# Nanobody mutations against a HicB family antitoxin

An isoleucine on a β-strand offered a branched, nonpolar side chain at the surface examined here, which also included helices and aspartate-rich loops. The target was a type II toxin-antitoxin system HicB family antitoxin from Caulobacteraceae, possibly a single domain of it, and the binder was a nanobody (VHH). All structures and outcomes below were predicted by computation, and none was tested experimentally.

Target sequence: MTHYIALIHKDNESDYGVSFPDFPGCISAGPTLEEARRMGAEALALHIEGMVEDGDAIPEPSGLDAVMHDPDNRDGVAILIPAEVKAKSVRVNVTLPQDALQAIDRYAEAHGLTRSGFLVTAARRMMEHEAA

Starting nanobody: QVQLQESGGGLVQAGGSLRLSCAASGRTDSILSMGWFRQAPGKEREFVAAVLISSGRPYYADSVKGRFTISRDNAKNTVFLQMNSLKPEDTAVYYCAGKVRERSGDRYKFSIYWGKGTQVTVSS

Folding the sequences together gives this model.
């Protein structure tokens, strides 16, 4: 779970505005602070989902000092909003030896994973086992 | 539905200026923000500037800050992008974008509507 800084602005007695300095163009609003936070989190999740689908790199979170260095940000209230990167799932067909498939399914069930979840986790671990 | 119509693109020499316009029609009361993205050949689309409709607060990409100004005409549902001190690197198709908040039965959903784009070419 990664957290990004959101800036909350309220001008002219309208909705609370929400922006994300790490994601230019990701802005939202809400009628109360609580709703602005909630709706901002949904806007960020959809923005990130679109970036992932387009193959764009997801920026690392900026620190508060970096964000507040910009004078345009100083009249905002900074909050942390959690973000989850969700890759788009693609259906594929694979052929596996029957005994291997049974072992995979038994292991996955014992560990609270789906078949697909296990396969992705195992593949990622194998690829990451390469030195650093 | 929201429809976006851009205008104002063209050819200009480096150091020159252009002003882009984007008029929104349709369900304009559901628009949260309007702004501009650009895409040069072989590059990813990048954010340029946007304005929140409710507050008028502008936001800019670092690459254009100080050179570009976005503004909104409340009466016409139109946003303008004044582009000054143009550089060859600003050459791109500029797309107007409107972010709309819609209710989809369970939660708010965001939709982005795009204009057709207008070419800006900055010659050296």
């Amino acid at each position: 779970m990664t957290h990004y800084i959101a800036l909350i602005h309220k001008d002219n007695e309208s909705d609370y505005g929400v922006s994300f300095p790490d994601f230019p163009g990701c802005i939202s609003a809400g009628p109360t602070l609580e709703e602005a936070r909630r709706m901002g989190a949904e806007a960020l999740a959809l923005h990130i989902e679109g970036m992932v689908e387009d193959g764009d790199a997801i920026p690392e979170p900026s620190g508060l000092d970096a964000v507040m260095h910009d004078p345009d940000n100083r009249d905002g209230v900074a909050i942390l909003i959690p973000a989850e990167v969700k890759a788009k799932s693609v259906r594929v067909n694979v052929t596996l030896p029957q005994d291997a498939l049974q072992a995979i399914d038994r292991y996955a069930e014992a560990h609270g994973l789906t078949r697909s979840g296990f396969l992705v986790t195992a593949a990622r671990r194998m690829m990451e086992h390469e030195a650093a | 539905q929201v429809q976006l119509q851009e205008s104002g693109g063209g050819l200009v020499q480096a150091g020159g200026s252009l002003r882009l316009s984007c008029a929104a029609s349709g369900r304009t009361d559901s628009i949260l923000s309007m702004g501009w993205f650009r895409q040069a050949p072989g590059k990813e689309r990048e954010f340029v500037a946007a304005v929140l409709i409710s507050s008028g607060r502008p936001y800019y990409a670092d690459s254009v800050k100080g050179r570009f100004t976005i503004s909104r005409d409340n009466a016409k549902n139109t946003v303008f992008l004044q582009m000054n001190s143009l550089k060859p690197e600003d050459t791109a198709v500029y797309y107007c974008a409107g972010k709309v908040r819609e209710r989809s039965g369970d939660r708010y959903k965001f939709s982005i509507y795009w204009g057709k784009g207008t070419q800006v070419t900055v010659s050296s």

Residues were numbered sequentially along each chain, without an antibody numbering scheme. Each variant was built on and compared with the reference, the best design up to that point. The first reference was the starting nanobody, which had no reliably modelled position on the target.

## S54L/R57Q

The predicted call for S54L/R57Q was worse binding. Both mutations lay in CDR2, where one replaced a small polar residue with a hydrophobic one and the other removed a positive charge. Neither design docked convincingly, so contacts could not explain the decline.

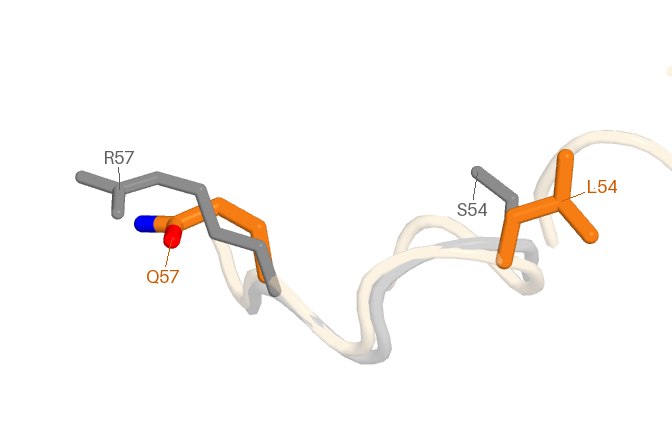
R57Q and S54L, with the old binder laid onto the new pose, old side chains in gray and new ones in orange; target residues, blue in close-ups, are too distant to be drawn. The close-ups each come from a single predicted structure, whose polar contacts are dashed; the text follows the consensus of the predictions, so the two can differ.

## Y59F/R107W

With Y59F/R107W applied, predicted binding went down. The variant lost a hydroxyl in CDR2 and exchanged a CDR3 charge for a bulky indole. Its placement remained uncertain, leaving no structural explanation.

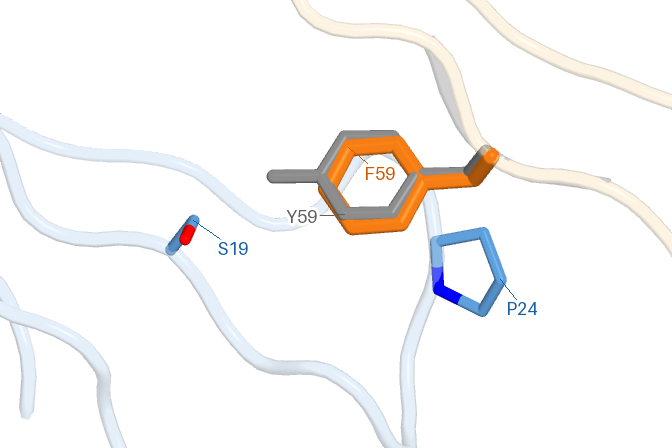
Y59F with target S19 and P24, the old binder laid onto the new pose.

## A50V/S55Y

Adding A50V/S55Y was expected to make binding weaker. Both mutations enlarged small CDR2 side chains, but without a dependable pose the effect of that bulk could not be traced.

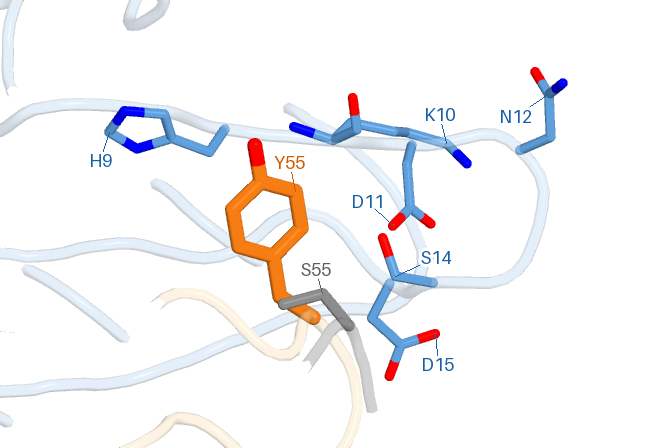
S55Y with target H9, D11, S14 and D15 among the residues drawn.

## S33R/Y59D

For S33R/Y59D, the predicted call was worse. A positive charge entered CDR1, and a negative charge replaced an aromatic ring in CDR2. The models established no target partner for either.

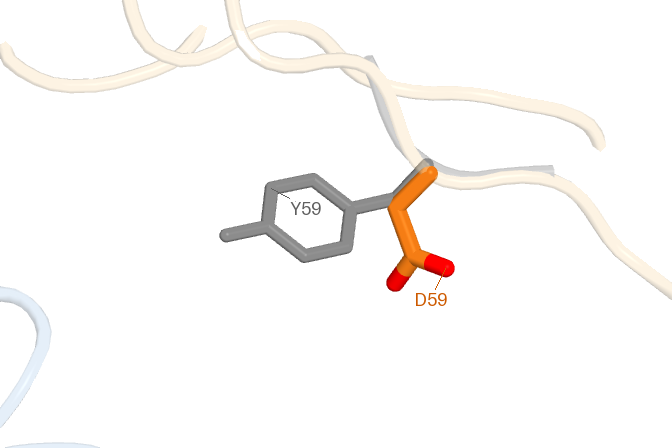
Y59D, with the old binder laid onto the new pose and no target residue close enough to be drawn.

## L32P/S33R

When L32P/S33R was applied, modelled binding fell. Proline restricts the backbone and, beside a long arginine, might have reshaped CDR1, although the unresolved docking left this untested.

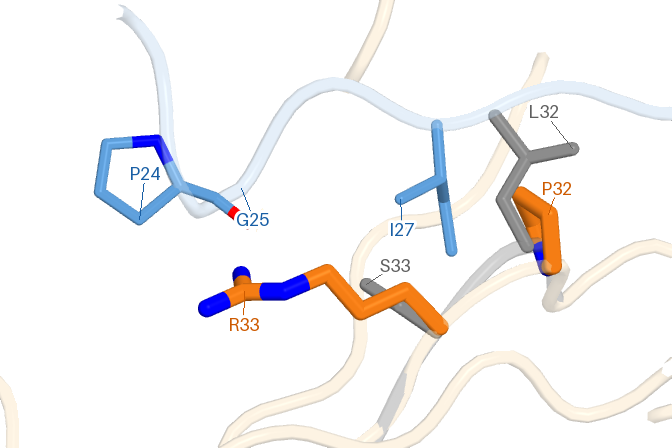
S33R and L32P with target P24, G25 and I27, the old binder laid onto the new pose.

## R57Q/F110W

Adding R57Q/F110W weakened predicted binding. The pair neutralized a CDR2 arginine and enlarged a CDR3 aromatic residue. No trustworthy interface emerged to explain the result, and the starting nanobody remained the reference.

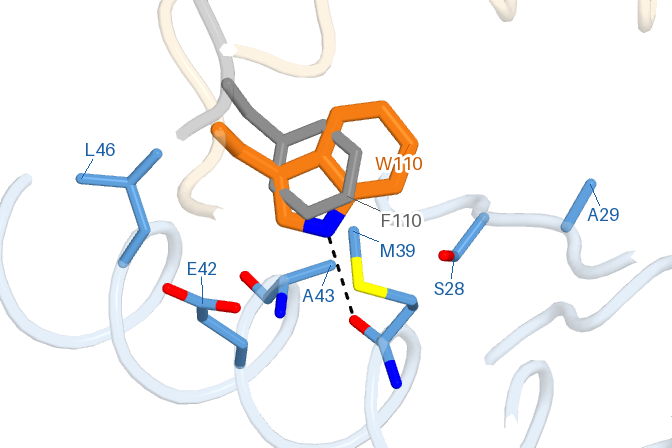
F110W with target S28, A29, M39, E42, A43 and L46.

## L32I/S33T

The predicted call for L32I/S33T was better, and the variant became the reference. The nanobody now took up a well-defined position, with CDR1 against a target strand. Binder T33 packed against target I27, while binder I32 grazed target S28 and A29.

Both new residues were β-branched, a shape that favors an extended backbone, and threonine added a methyl group suited to the nonpolar I27. Either feature may have helped, but the mutations were not tested separately.

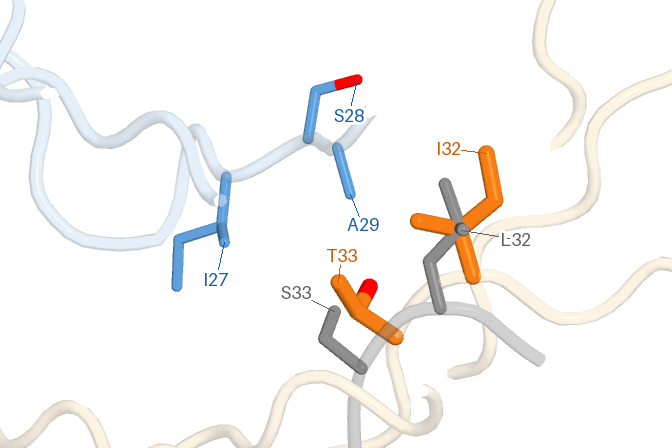
L32I and S33T with target I27, S28 and A29.

## R57L/Y108W

With R57L/Y108W applied, predicted binding dropped and the pose became uncertain. In the reference, R57 of CDR2 had packed against and hydrogen-bonded to target H9, and had formed a salt bridge with target D75. Y108 of CDR3 had rested on target M39. Leucine could supply neither polar interaction, a plausible cause of the decline, though the larger ring at position 108 may also have contributed.

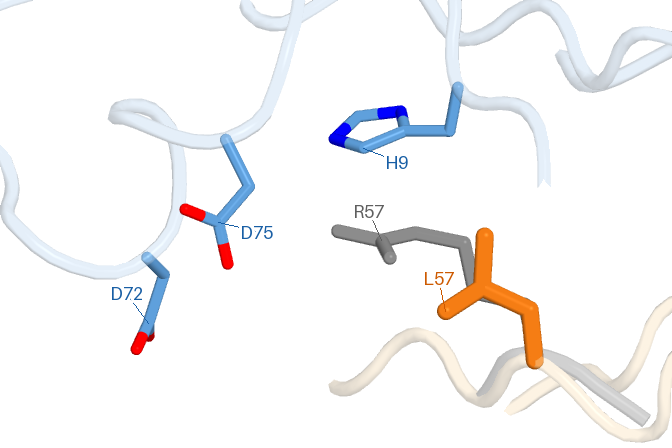
R57L with target H9, D72 and D75.

## T33S/L52V

Adding T33S/L52V was expected to loosen binding. Binder T33 had packed on target I27, and L52 of CDR2 had lightly touched target G17, S28 and A29. The variant had no reliable pose. Each mutation removed a carbon, suggesting that the shorter side chains covered the target strands too sparsely.

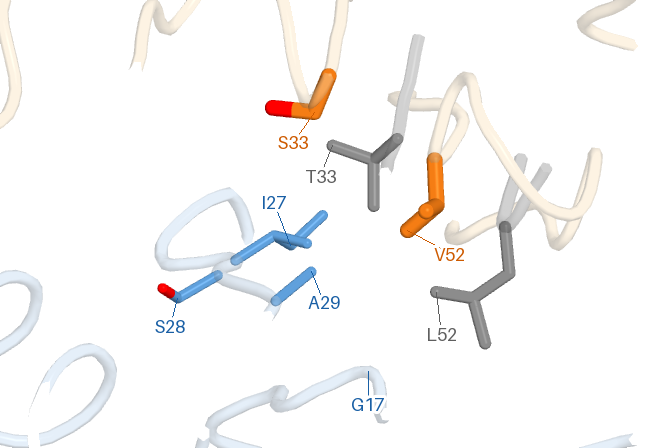
L52V and T33S with target G17, I27, S28 and A29.

## Y59H

For Y59H, the predicted call was far worse. The CDR2 tyrosine had lain against target S19 and I27, and with histidine the nanobody no longer docked dependably. This single mutation isolated the importance of position 59. The smaller, more polar imidazole probably could not replace the broad tyrosine ring on that surface.

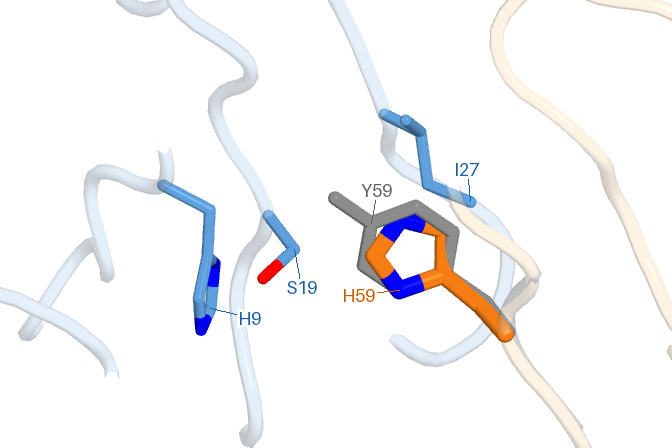
Y59H with target H9, S19 and I27, the variant laid onto the earlier design's pose.

## L52K/F110S

When L52K/F110S was applied, modelled binding fell steeply. Binder L52 had brushed the target strands, while F110 of CDR3 had packed against target M39 and A43 on a helix. No credible pose survived. Lysine brought a charge to a patch of small, uncharged residues, and serine removed most of a hydrophobic side chain. Either could have been responsible.

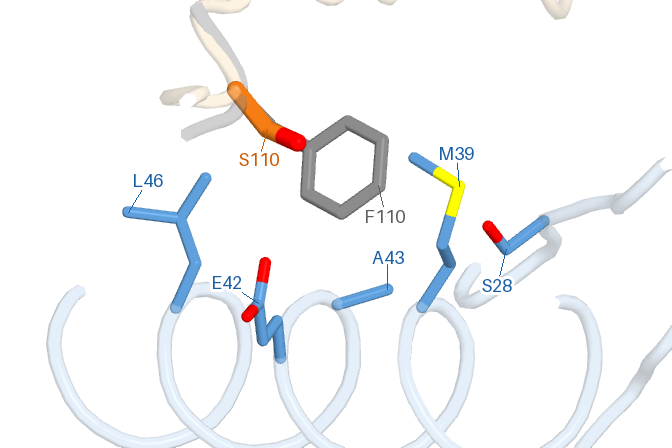
F110S with target S28, M39, E42, A43 and L46, the variant laid onto the earlier design's pose.

## L52T/S54H

Adding L52T/S54H made predicted binding much weaker and left the docking unresolved. Binder L52 had sat at the edge of contact with target G17, S28 and A29, and binder S54 had lain against target D15. Threonine may have been too short and polar for the strands, while a rigid, mostly neutral histidine may have fitted poorly beside the aspartate.

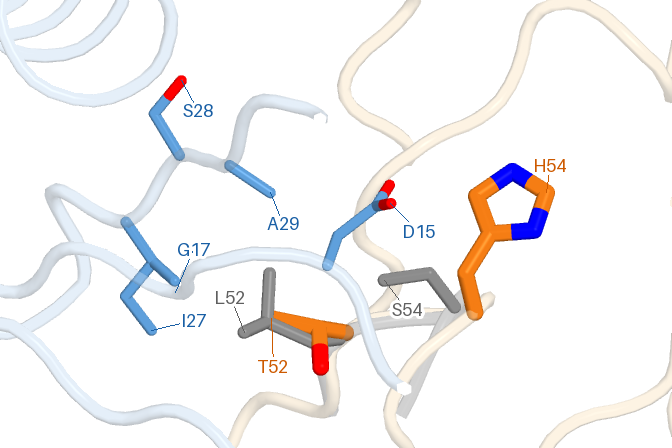
L52T and S54H with target D15, G17, I27, S28 and A29, the variant laid onto the earlier design's pose.

## S55G/Y108F

The predicted call for S55G/Y108F was essentially no difference, and the reference was kept. Binder G55, like the serine before it, only skimmed target S14. Binder F108 gave up the tyrosine's packing on target M39 for a faint contact with E42, while binder I112 gained packing on target L46. Neither hydroxyl appeared essential, although small gains and losses could have cancelled.

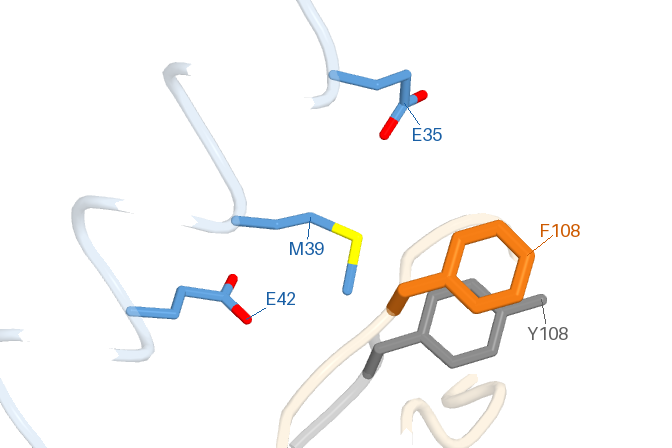
Y108F with target E35, M39 and E42.

## S54R/F110L

With S54R/F110L applied, predicted binding rose sharply, and this variant became the reference. In CDR2, R54 kept the serine's contact with target D15 and added a salt bridge to it. In CDR3, L110 retained packing on target M39 and A43, extended it to E42, and made a backbone hydrogen bond with that residue. Binder I112 also packed on target L46.

Arginine plausibly supplied the charge that serine, leucine and histidine had lacked beside D15. At position 110, leucine may have fitted the helix more closely than an aromatic ring while keeping the hydrophobic surface that serine lacked. The gain could not be divided between the two mutations.

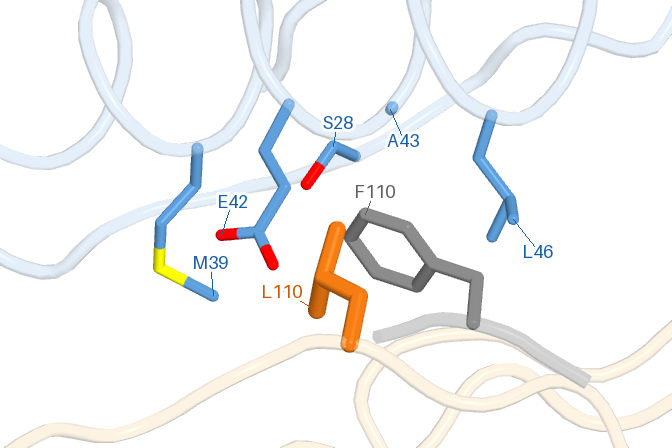
F110L with target S28, M39, E42, A43 and L46.

## K99L

Adding K99L tightened predicted binding, and the mutation was carried forward. The CDR3 lysine had hydrogen-bonded to the backbone of target I27, whereas leucine packed on target S28. Binder T33 now hydrogen-bonded to the I27 backbone instead, binder I32 packed on S28, and framework F37 met target G25. Removing a charge that was costly to bury probably let the surfaces close together, outweighing the loss of the lysine's bond.

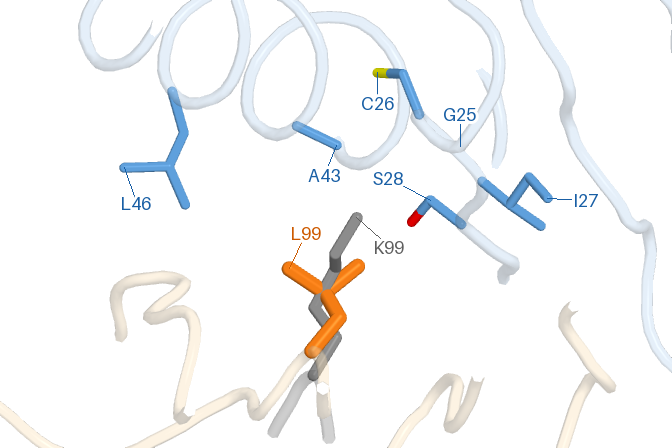
K99L with target G25, C26, I27, S28, A43 and L46.

## P58T/Y108S

For P58T/Y108S, the predicted call was far worse, and the pose was no longer reliable. Neither P58 in CDR2 nor Y108 in CDR3 had touched the target consistently in the reference, so direct contacts did not explain the loss. The rigid proline, which lay between binder R57 and Y59, or the aromatic ring may have supported the shape of its loop.

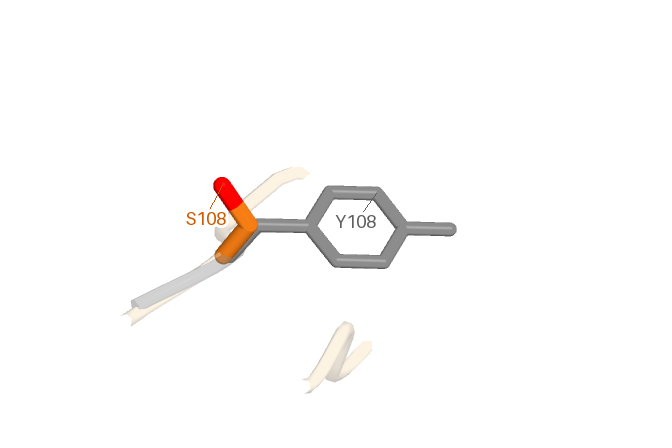
Y108S, with the variant laid onto the earlier design's pose and no target residue close enough to be drawn.

## L52I/I112R

When L52I/I112R was applied, modelled binding went up, giving a new reference. Binder I52 packed on target I27 and A29, as leucine had by this stage. In CDR3, R112 only grazed target G25 and L46, where isoleucine had packed on L46, and binder T33 lost its hydrogen bond to the I27 backbone. These contacts did not account for the improvement, and neither mutation could be credited alone.

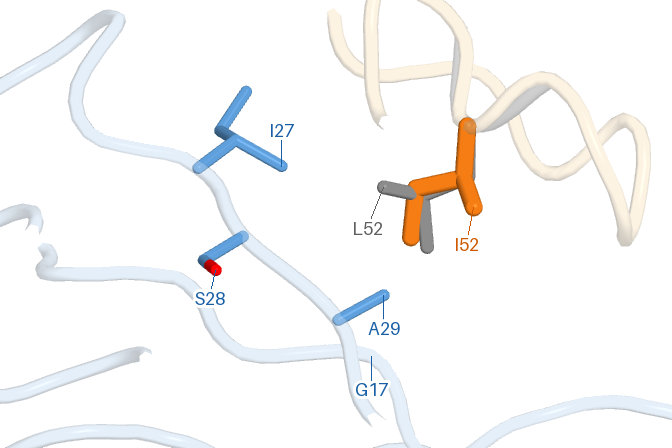
L52I with target G17, I27, S28 and A29.

## T33Y/I52H

Adding T33Y/I52H was expected to make binding far weaker, and it was not retained. Binder Y33 kept the contact with target I27, and also packed on S28 and hydrogen-bonded to its backbone. However, binder H52 touched only A29, losing I27, and binder I32 lost its packing on target S28, A29 and M39. The tyrosine may have pushed its neighbor away, or histidine may have suited the nonpolar patch poorly.

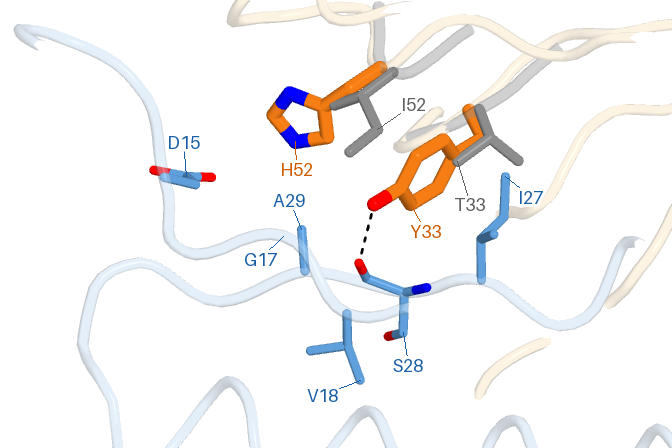
T33Y and I52H with target D15, G17, V18, I27, S28 and A29.

## The final design

The best design carried L32I/S33T/L52I/S54R/K99L/F110L/I112R. It was predicted to bind far better than the starting nanobody, with a confidently modelled interface.

Final nanobody: QVQLQESGGGLVQAGGSLRLSCAASGRTDSIITMGWFRQAPGKEREFVAAVIIRSGRPYYADSVKGRFTISRDNAKNTVFLQMNSLKPEDTAVYYCAGLVRERSGDRYKLSRYWGKGTQVTVSS

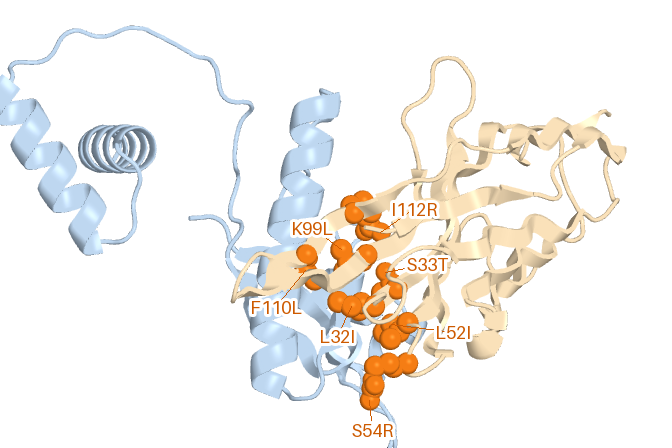
The whole final complex, with the target in pale blue, the binder in pale orange and side chains that differ from the start as orange spheres.

## What the predictions favored at this site

The predictions favored close, largely nonpolar packing over the target strand from I27 to A29. Binder I32, T33, I52 and L99 provided compact branched side chains there, Y59 laid an aromatic ring across target S19 and I27, and framework F37 and F47 covered the adjoining loop around G25. On the target helix, the preferred design placed leucine at binder position 110 against M39, E42 and A43.

Around this core, the models favored positive charges facing target aspartates: R54 with D15, R57 with D75 and framework K65 with D72. Binder E44, D62 and R101 remained near like charges on target D56, D70 and R38, respectively, but were never varied.

Changes to avoid, according to the predictions, were histidine at position 59 and a return to lysine at 99. With less certainty, because the mutations came in pairs, the models also disfavored shorter or polar residues at 52, bulky ones at 33, serine or tryptophan at 110, loss of R57, and joint removal of P58 and the aromatic ring at 108.